# Editing a minibinder against a DUF2267 domain-containing protein

The target is a DUF2267 domain-containing protein from Sphingomonadaceae.

Target sequence: MTTGSRHIDHAVHQARLWLGDLDAELGDVDQAHTYALLRAVLHVLRDRLPPAEAIQFGGQLPNLIRGIYYEGWSFQSHPTRLHSMIEFVEAVMAAIAPTKLRHPRRAVEAALAVVGRHVSSGEIEDIRSCLPEDIRASWPQATSSTRTSS

Starting binder sequence: SEIEEAEALAQRVMQEGKEMSKSELEEYKRYFKDFYDRHGKKMSPESVEILIDAIVDLNYYLARQ

Computed backbone of the complex, before any changes:
């Protein structure tokens, strides 16, 4: 789609790249569910990170993804209490209820993989260091490398 | 095994959860989360999905109370 503004067209293009990657990873989820899943994962991640890291991470996202990430943020002085991947997935599923996914953990891991693919490795390392080990270990193949042990 | 027993319980809870009280639903949810905390590293991805499915169903039933 062309809007007559190359800045807007670029923003749409970047968002389509993220959503297309996620759709390919999921296989069975249509585009409407893909958007809701990505939004929920970004929001749960945003709310779990320490506030300074959450703000800085948002600055690394392309324009439309950044808008989705910051949407509706009710600032809190403390991160949400999420200690494990199962709680992370639980929070994501609550955010998209009553929609049910066929493989919720796999879907959430796919969304995290897409985030890791499109954001610099340095920034991904910074936010992963703020997360519980169980969540870090569940971050996709690139994040399961030995780099996180340094 | 303990993992197979937890999976069987999760499947039963998913089948019978609509008939459970609020306190039973919350107790089962705590049980599955605690089980994952103790055994998660030994569980296959498939086994973890079964526990997650149970927790999601329990939350649906709790929301309808």
């Amino acid at each position: 789609m062309t809007t007559g503004s190359r800045h807007i067209d670029h923003a749409v293009h970047q968002a389509r790249l993220w959503l297309g990657d996620l759709d390919a990873e999921l296989g069975d989820v249509d585009q409407a569910h893909t958007y809701a899943l990505l939004r929920a994962v970004l929001h749960v991640l945003r709310d779990r990170l320490p506030p300074a890291e959450a703000i800085q991470f948002g600055g690394q996202l392309p324009n439309l993804i950044r808008g989705i990430y910051y949407e509706g943020w009710s600032f809190q002085s403390h991160p949400t209490r999420l200690h494990s991947m199962i709680e992370f997935v639980e929070a994501v599923m609550a955010a998209i209820a009553p929609t049910k996914l066929r493989h919720p953990r796999r879907a959430v891991e796919a969304a995290l993989a897409v985030v890791g693919r499109h954001v610099s490795s340095g920034e991904i390392e910074d936010i992963r260091s703020c997360l519980p080990e169980d969540i870090r270990a569940s971050w996709p193949q690139a994040t399961s490398s030995t780099r996180t042990s340094s | 095994s303990e993992i197979e027993e937890a999976e069987a319980l999760a499947q039963r809870v998913m089948q019978e959860g609509k008939e459970m009280s609020k306190s039973e639903l919350e107790e089962y949810k705590r049980y599955f989360k605690d089980f994952y905390d103790r055994h998660g590293k030994k569980m296959s991805p498939e086994s973890v999905e079964i526990l997650i499915d149970a927790i999601v169903d329990l939350n649906y039933y709790l929301a309808r109370q």

All structures and binding outcomes here are computer predictions, not measurements.

## Round 1

Problem: Up, down or flat: how does I55S affect the binder's predicted binding?

Solution: Sharply down, so the starting design remains the parent sequence. I55, on the binder's third helix, rests against target I86 and E90. The variant has no reliable pose, possibly because small, polar serine covers I86 poorly.

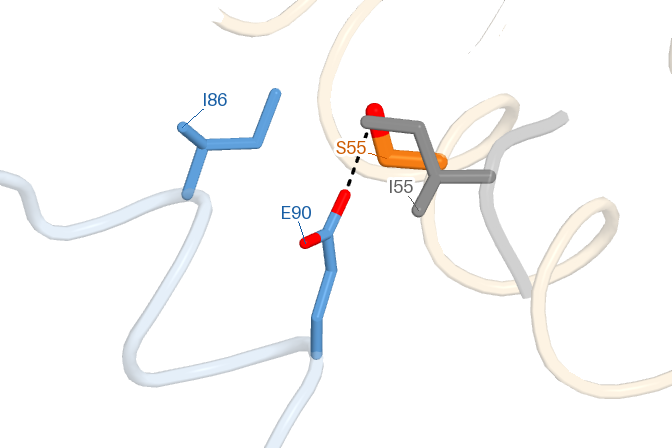
I55S beside target I86 and E90, with the old side chain gray, the new one orange and target residues blue. Only one of the repeated predictions is pictured each time, with dashes for its possible hydrogen bonds; the discussion ignores those that don't recur across predictions.

## Round 2

Problem: True or false: with Y36W + E49Q, the binder is predicted to bind less well than the parent sequence.

Solution: True, far less well, and both edits are dropped. Y36, on the binder's second helix, contacts target S84, I86 and D134, hydrogen-bonding to the last. E49, on the third, lies along target H103 to R105 and hydrogen-bonds to the backbone of R105 and R106. The model cannot place the variant confidently; either tryptophan's bulk or the lost negative charge could be responsible.

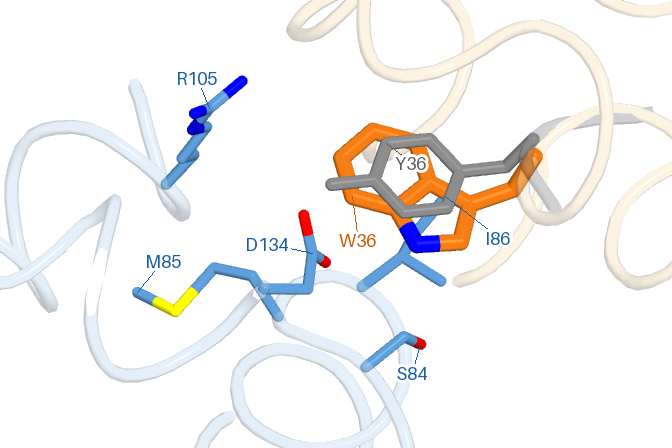
Y36W overlaid on the earlier pose, near target S84, I86 and D134.

## Round 3

Problem: Is the N59F variant expected to keep, gain or lose binding?

Solution: It likely loses a great deal, and the parent sequence stays. N59, on the binder's third helix, hydrogen-bonds to target E90. Phenylalanine cannot make that bond, which may be why no dependable pose emerges.

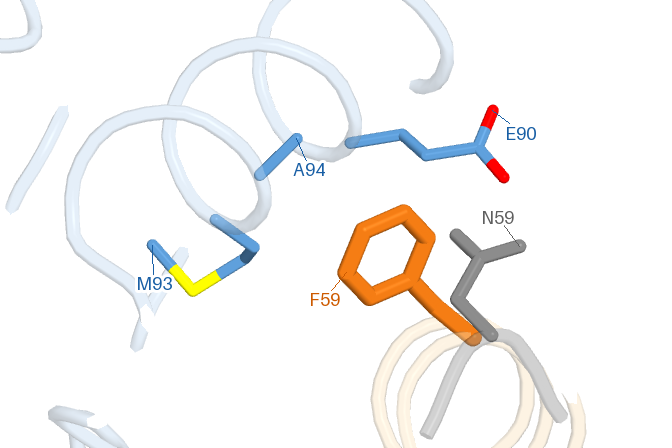
N59F near target E90, M93 and A94.

## Round 4

Problem: After I55M, is the binder predicted to bind more or less avidly?

Solution: Much less avidly, so the edit is discarded. Methionine is hydrophobic too, yet the pose becomes uncertain. Together with round 1, this suggests that isoleucine's compact, branched shape matters against target I86 and E90.

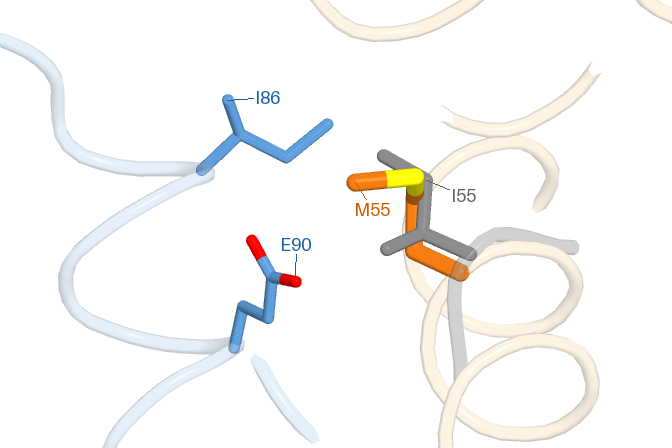
I55M beside target I86 and E90.

## Round 5

Problem: Suppose E49M + Y60Q were introduced. What would happen to predicted binding?

Solution: It would probably weaken greatly, so neither edit is kept. Methionine cannot reproduce binder E49's hydrogen bonds. Y60, late in the binder's third helix, lies against target P98 and K100 and hydrogen-bonds to the backbone of P98 and T99; shorter glutamine may not reach this loop. With no trustworthy pose, the cause stays open.

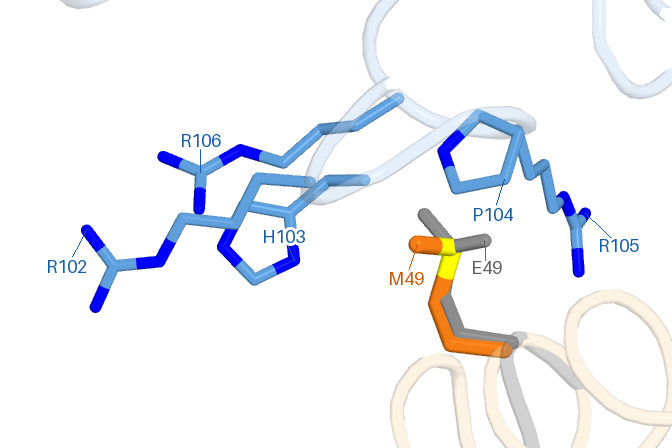
E49M overlaid on the earlier pose, near target H103, P104, R105 and R106.

## Round 6

Problem: Up, down or flat: where does K33Q + I55S send predicted binding?

Solution: Down, and the parent sequence is unchanged. On the binder's second helix, K33 forms a salt bridge with target E90, whereas Q33 hydrogen-bonds to target S84 and touches E87. Binder S55 still meets target I86 and E90, now hydrogen-bonding to E90. Binder K29 also loses its bridge to E90, and binder E49 loses its contact with target P104 and its bond to the R105 backbone. The new hydrogen bonds apparently do not repay these losses, though the drop is milder than with I55S alone.

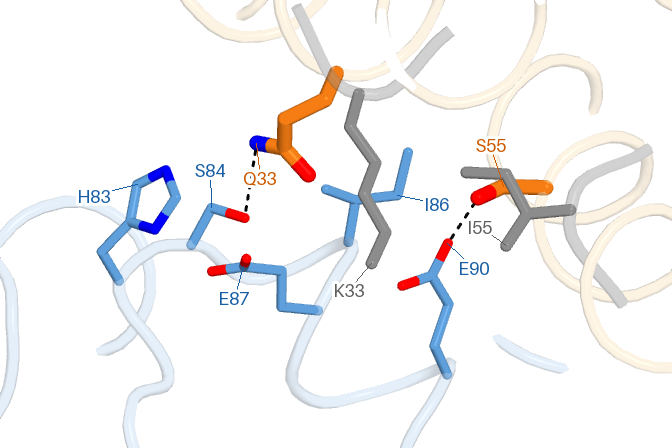
K33Q + I55S near target S84, I86, E87 and E90.

## Round 7

Problem: True or false: I52E + D57N is expected to bind less well than the parent sequence.

Solution: True, by a wide margin, and the pair is set aside. On the binder's third helix, I52 nestles among target I86, V89, P104 and R105, while D57 pairs with target K100. The edits put a charge into a largely hydrophobic patch and remove one from a salt bridge. Either could explain why the variant finds no settled pose.

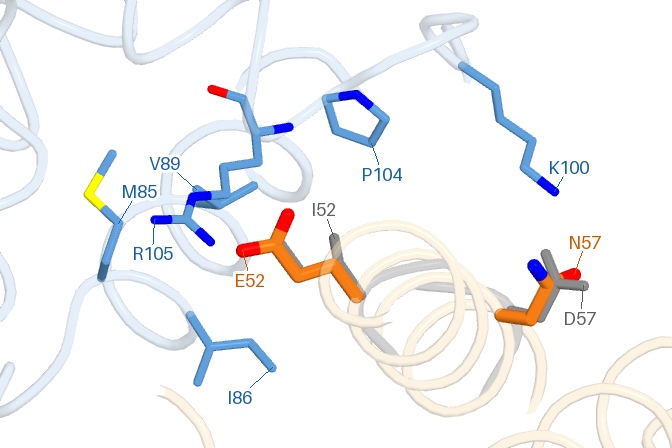
I52E + D57N overlaid on the earlier pose, near target I86, V89, K100, P104 and R105.

## Round 8

Problem: Should we expect K33R + Y36F to keep, gain or lose binding?

Solution: It likely loses heavily, so the parent sequence stands. Arginine preserves the charge facing target E90 but changes its geometry, and phenylalanine lacks the hydroxyl that bonds to target D134. Both edits are conservative, yet the pose is unreliable, and their effects cannot be separated.

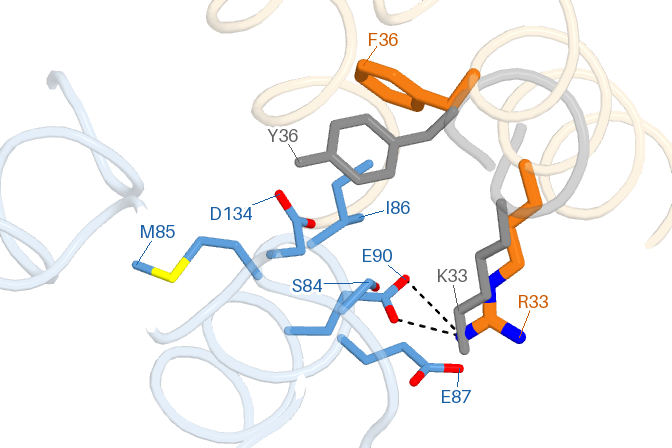
K33R + Y36F near target S84, I86, E90 and D134.

## Round 9

Problem: After Y60R, does the modelled binder hold the target more or less avidly?

Solution: Far more avidly, and this variant becomes the parent sequence. Like the tyrosine, binder R60 lies against target P98 and K100 and hydrogen-bonds to the P98 backbone. A long, flexible donor may suit this loop. However, the bond to target T99 disappears and R60 sits near the like charge of K100, so the contacts do not explain the gain.

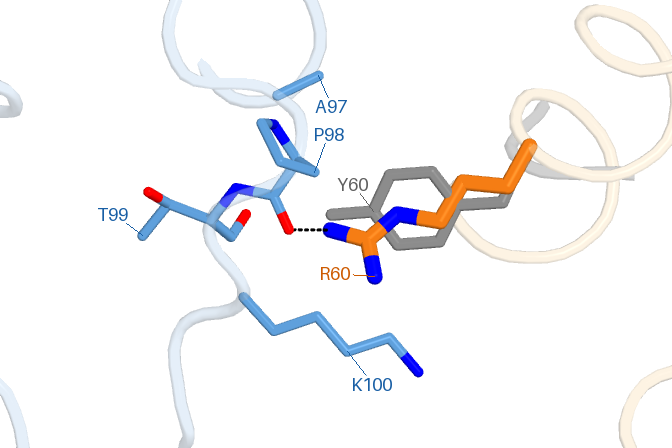
Y60R beside target P98, T99 and K100.

## Round 10

Problem: Suppose the binder carried E49D + I52F. How would predicted binding respond?

Solution: It would likely improve, and both edits join the parent sequence. Binder D49 trades the glutamate's backbone hydrogen bonds for salt bridges with target R105 and R106. Binder F52 keeps target I86, V89 and R105, leaves P104 and reaches M85. Better charge pairing and fuller hydrophobic coverage are both plausible causes.

Elsewhere, binder K33 gains contact with target I86, binder V56 meets target P104, and the backbone of binder P45 hydrogen-bonds to target R105. In exchange, binder Y36 leaves target S84, binder D57 loses its bridge to target K100, and binder R60 loses its bond to target P98.

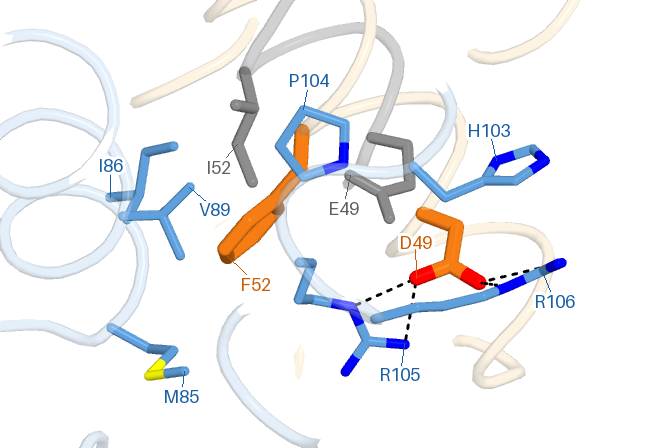
E49D + I52F near target M85, I86, V89, R105 and R106.

## Round 11

Problem: Up, down or flat: what does V48L + Y61F do to predicted binding?

Solution: Up, and both edits are carried forward. Both lie on the binder's third helix. L48 rests on target R105 as valine did, perhaps covering more of the arginine's hydrocarbon stem. Neither Y61 nor F61 touches the target consistently. The contacts leave it unclear which edit helps.

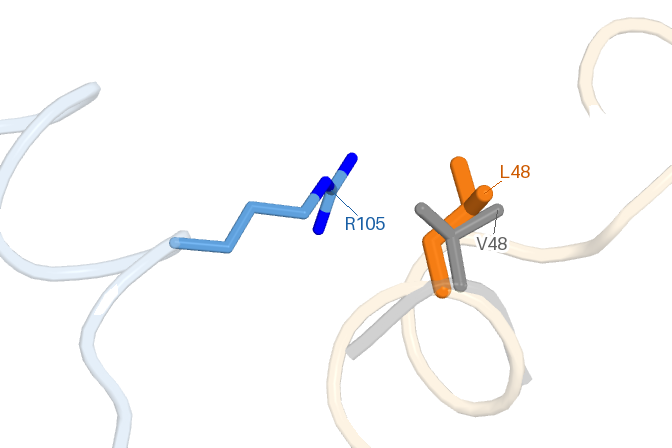
V48L beside target R105.

## Round 12

Problem: True or false: with Y36V + D49H, predicted binding falls below that of the parent sequence.

Solution: True, far below, so neither edit stays. Valine lacks binder Y36's ring, which covers target I86, and its hydroxyl, which bonds to target D134. Histidine lacks binder D49's negative charge for target R105 and R106. No credible pose remains to show which loss matters more.

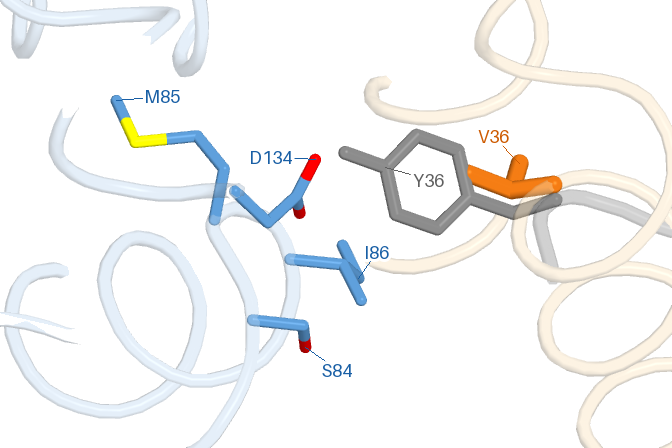
Y36V overlaid on the earlier pose, near target I86 and D134.

## Round 13

Problem: Is D49W + F52V predicted to keep, gain or lose binding?

Solution: It likely loses much of it, and the parent sequence is retained. Tryptophan cannot form salt bridges with target R105 and R106, and valine offers less surface to target M85, I86 and V89. Either may matter, but the pose is too uncertain to tell.

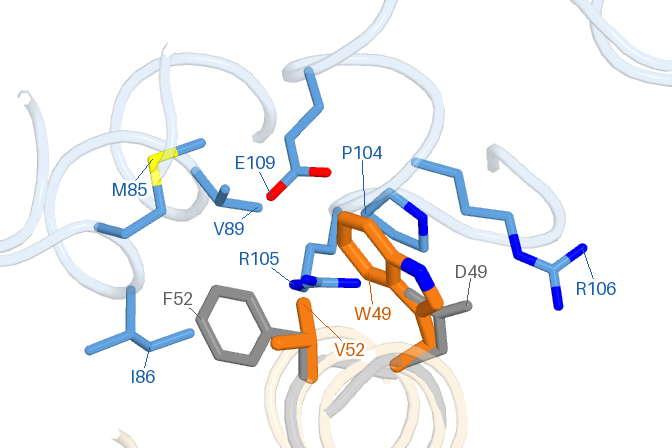
D49W + F52V overlaid on the earlier pose, near target M85, I86, V89, R105 and R106.

## Round 14

Problem: After F52G, is the binder expected to bind more or less avidly?

Solution: Much less avidly, so F52 stays. Glycine makes no lasting contact where the ring met target M85, I86, V89 and R105, and binder D53 loses a hydrogen bond to target H103. The patch is probably left unfilled, and glycine may also loosen the helix.

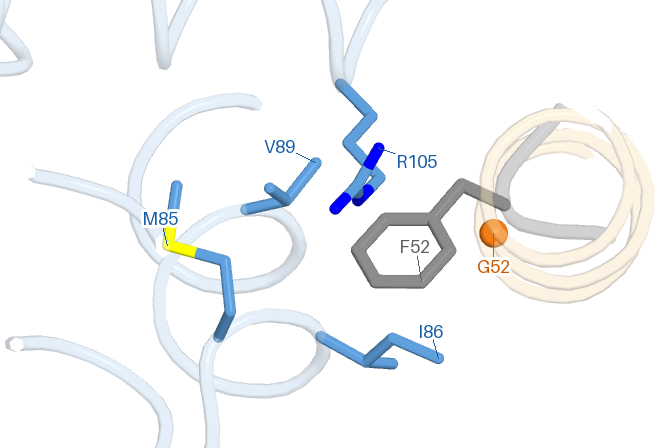
F52G near target M85, I86, V89 and R105.

## Round 15

Problem: Suppose F52I were introduced. What would become of predicted binding?

Solution: It would probably weaken markedly, and the edit is not adopted. Isoleucine, the starting residue here, keeps target I86 and R105 but misses M85 and V89. This single edit suggests that, in the current parent sequence, the ring's greater reach matters.

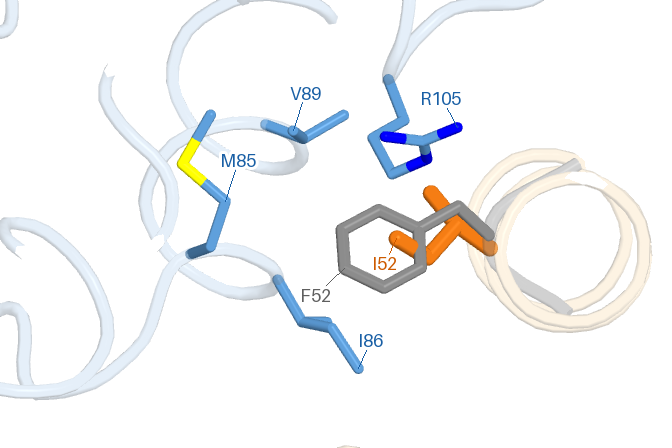
F52I near target M85, I86, V89 and R105.

## Round 16

Problem: Up, down or flat: how does D49E + N59Y affect predicted binding?

Solution: Steeply down, leaving the parent sequence as it is. Glutamate keeps the charge facing target R105 and R106 but lengthens the side chain, while tyrosine replaces the small amide bonded to target E90. The pose is doubtful. Round 3 casts suspicion on a ring at binder position 59, but neither edit is isolated here.

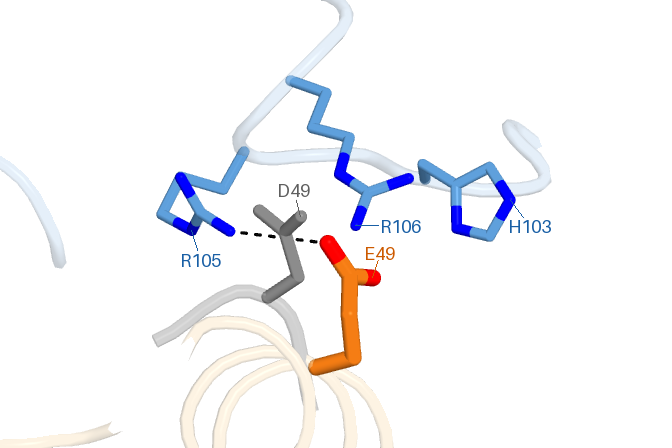
D49E near target H103, R105 and R106.

## Round 17

Problem: True or false: K33N + F52M is predicted to bind less well than the parent sequence.

Solution: True, much less well, and both edits are rejected. Binder N33 gives up the salt bridge to target E90 and only grazes target I86. Binder M52 meets the same target residues as the ring, M85, I86, V89 and R105, while binder D53 loses its bond to target H103. The missing bridge is a plausible cause, though methionine may also fit less snugly.

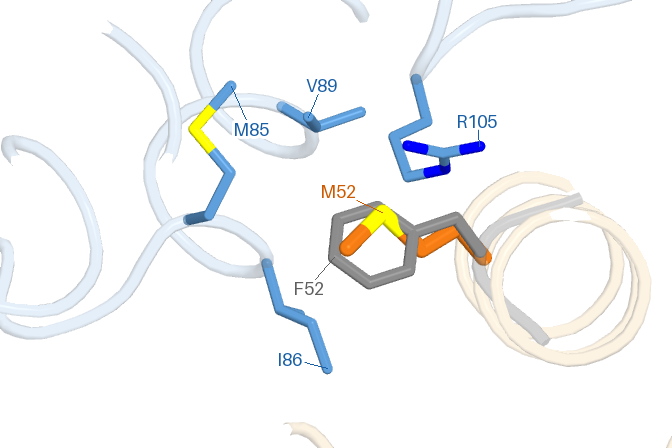
F52M near target M85, I86, V89 and R105.

## What this target wants from a binder

The best design comes from round 11 and carries V48L + E49D + I52F + Y60R + Y61F. Its interface is modelled with confidence, and its predicted binding is far better than the starting design's.

Final binder sequence: SEIEEAEALAQRVMQEGKEMSKSELEEYKRYFKDFYDRHGKKMSPESLDILFDAIVDLNRFLARQ

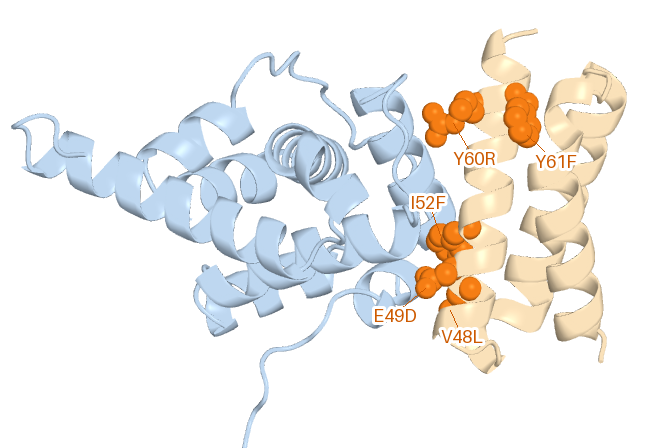
The whole final complex, with the target pale blue, the binder pale orange and side chains that differ from the start as orange spheres.

The predictions favor a hydrophobic center on the binder's third helix: aromatic F52 over target M85, I86 and V89, branched I55 against target I86, and V56 against target M93 and P104.

Around that center, they favor matched polar partners. Target E90 takes two lysines, binder K29 and K33, and the small amide of binder N59. Target R105 and R106 take the short acid of binder D49, with binder L48 resting on R105. Binder Y36 offers a ring to target I86 and a hydroxyl to target D134, and binder D53 hydrogen-bonds to target H103. Arginine is favored over tyrosine at binder position 60, beside target K100, for unclear reasons.

In the binder, the predictions argue against shrinking F52, putting serine or methionine at 55, or placing a ring at 59. Replacing K33 or Y36, or removing the negative charge at 49, also fares poorly, although those edits appear only in pairs.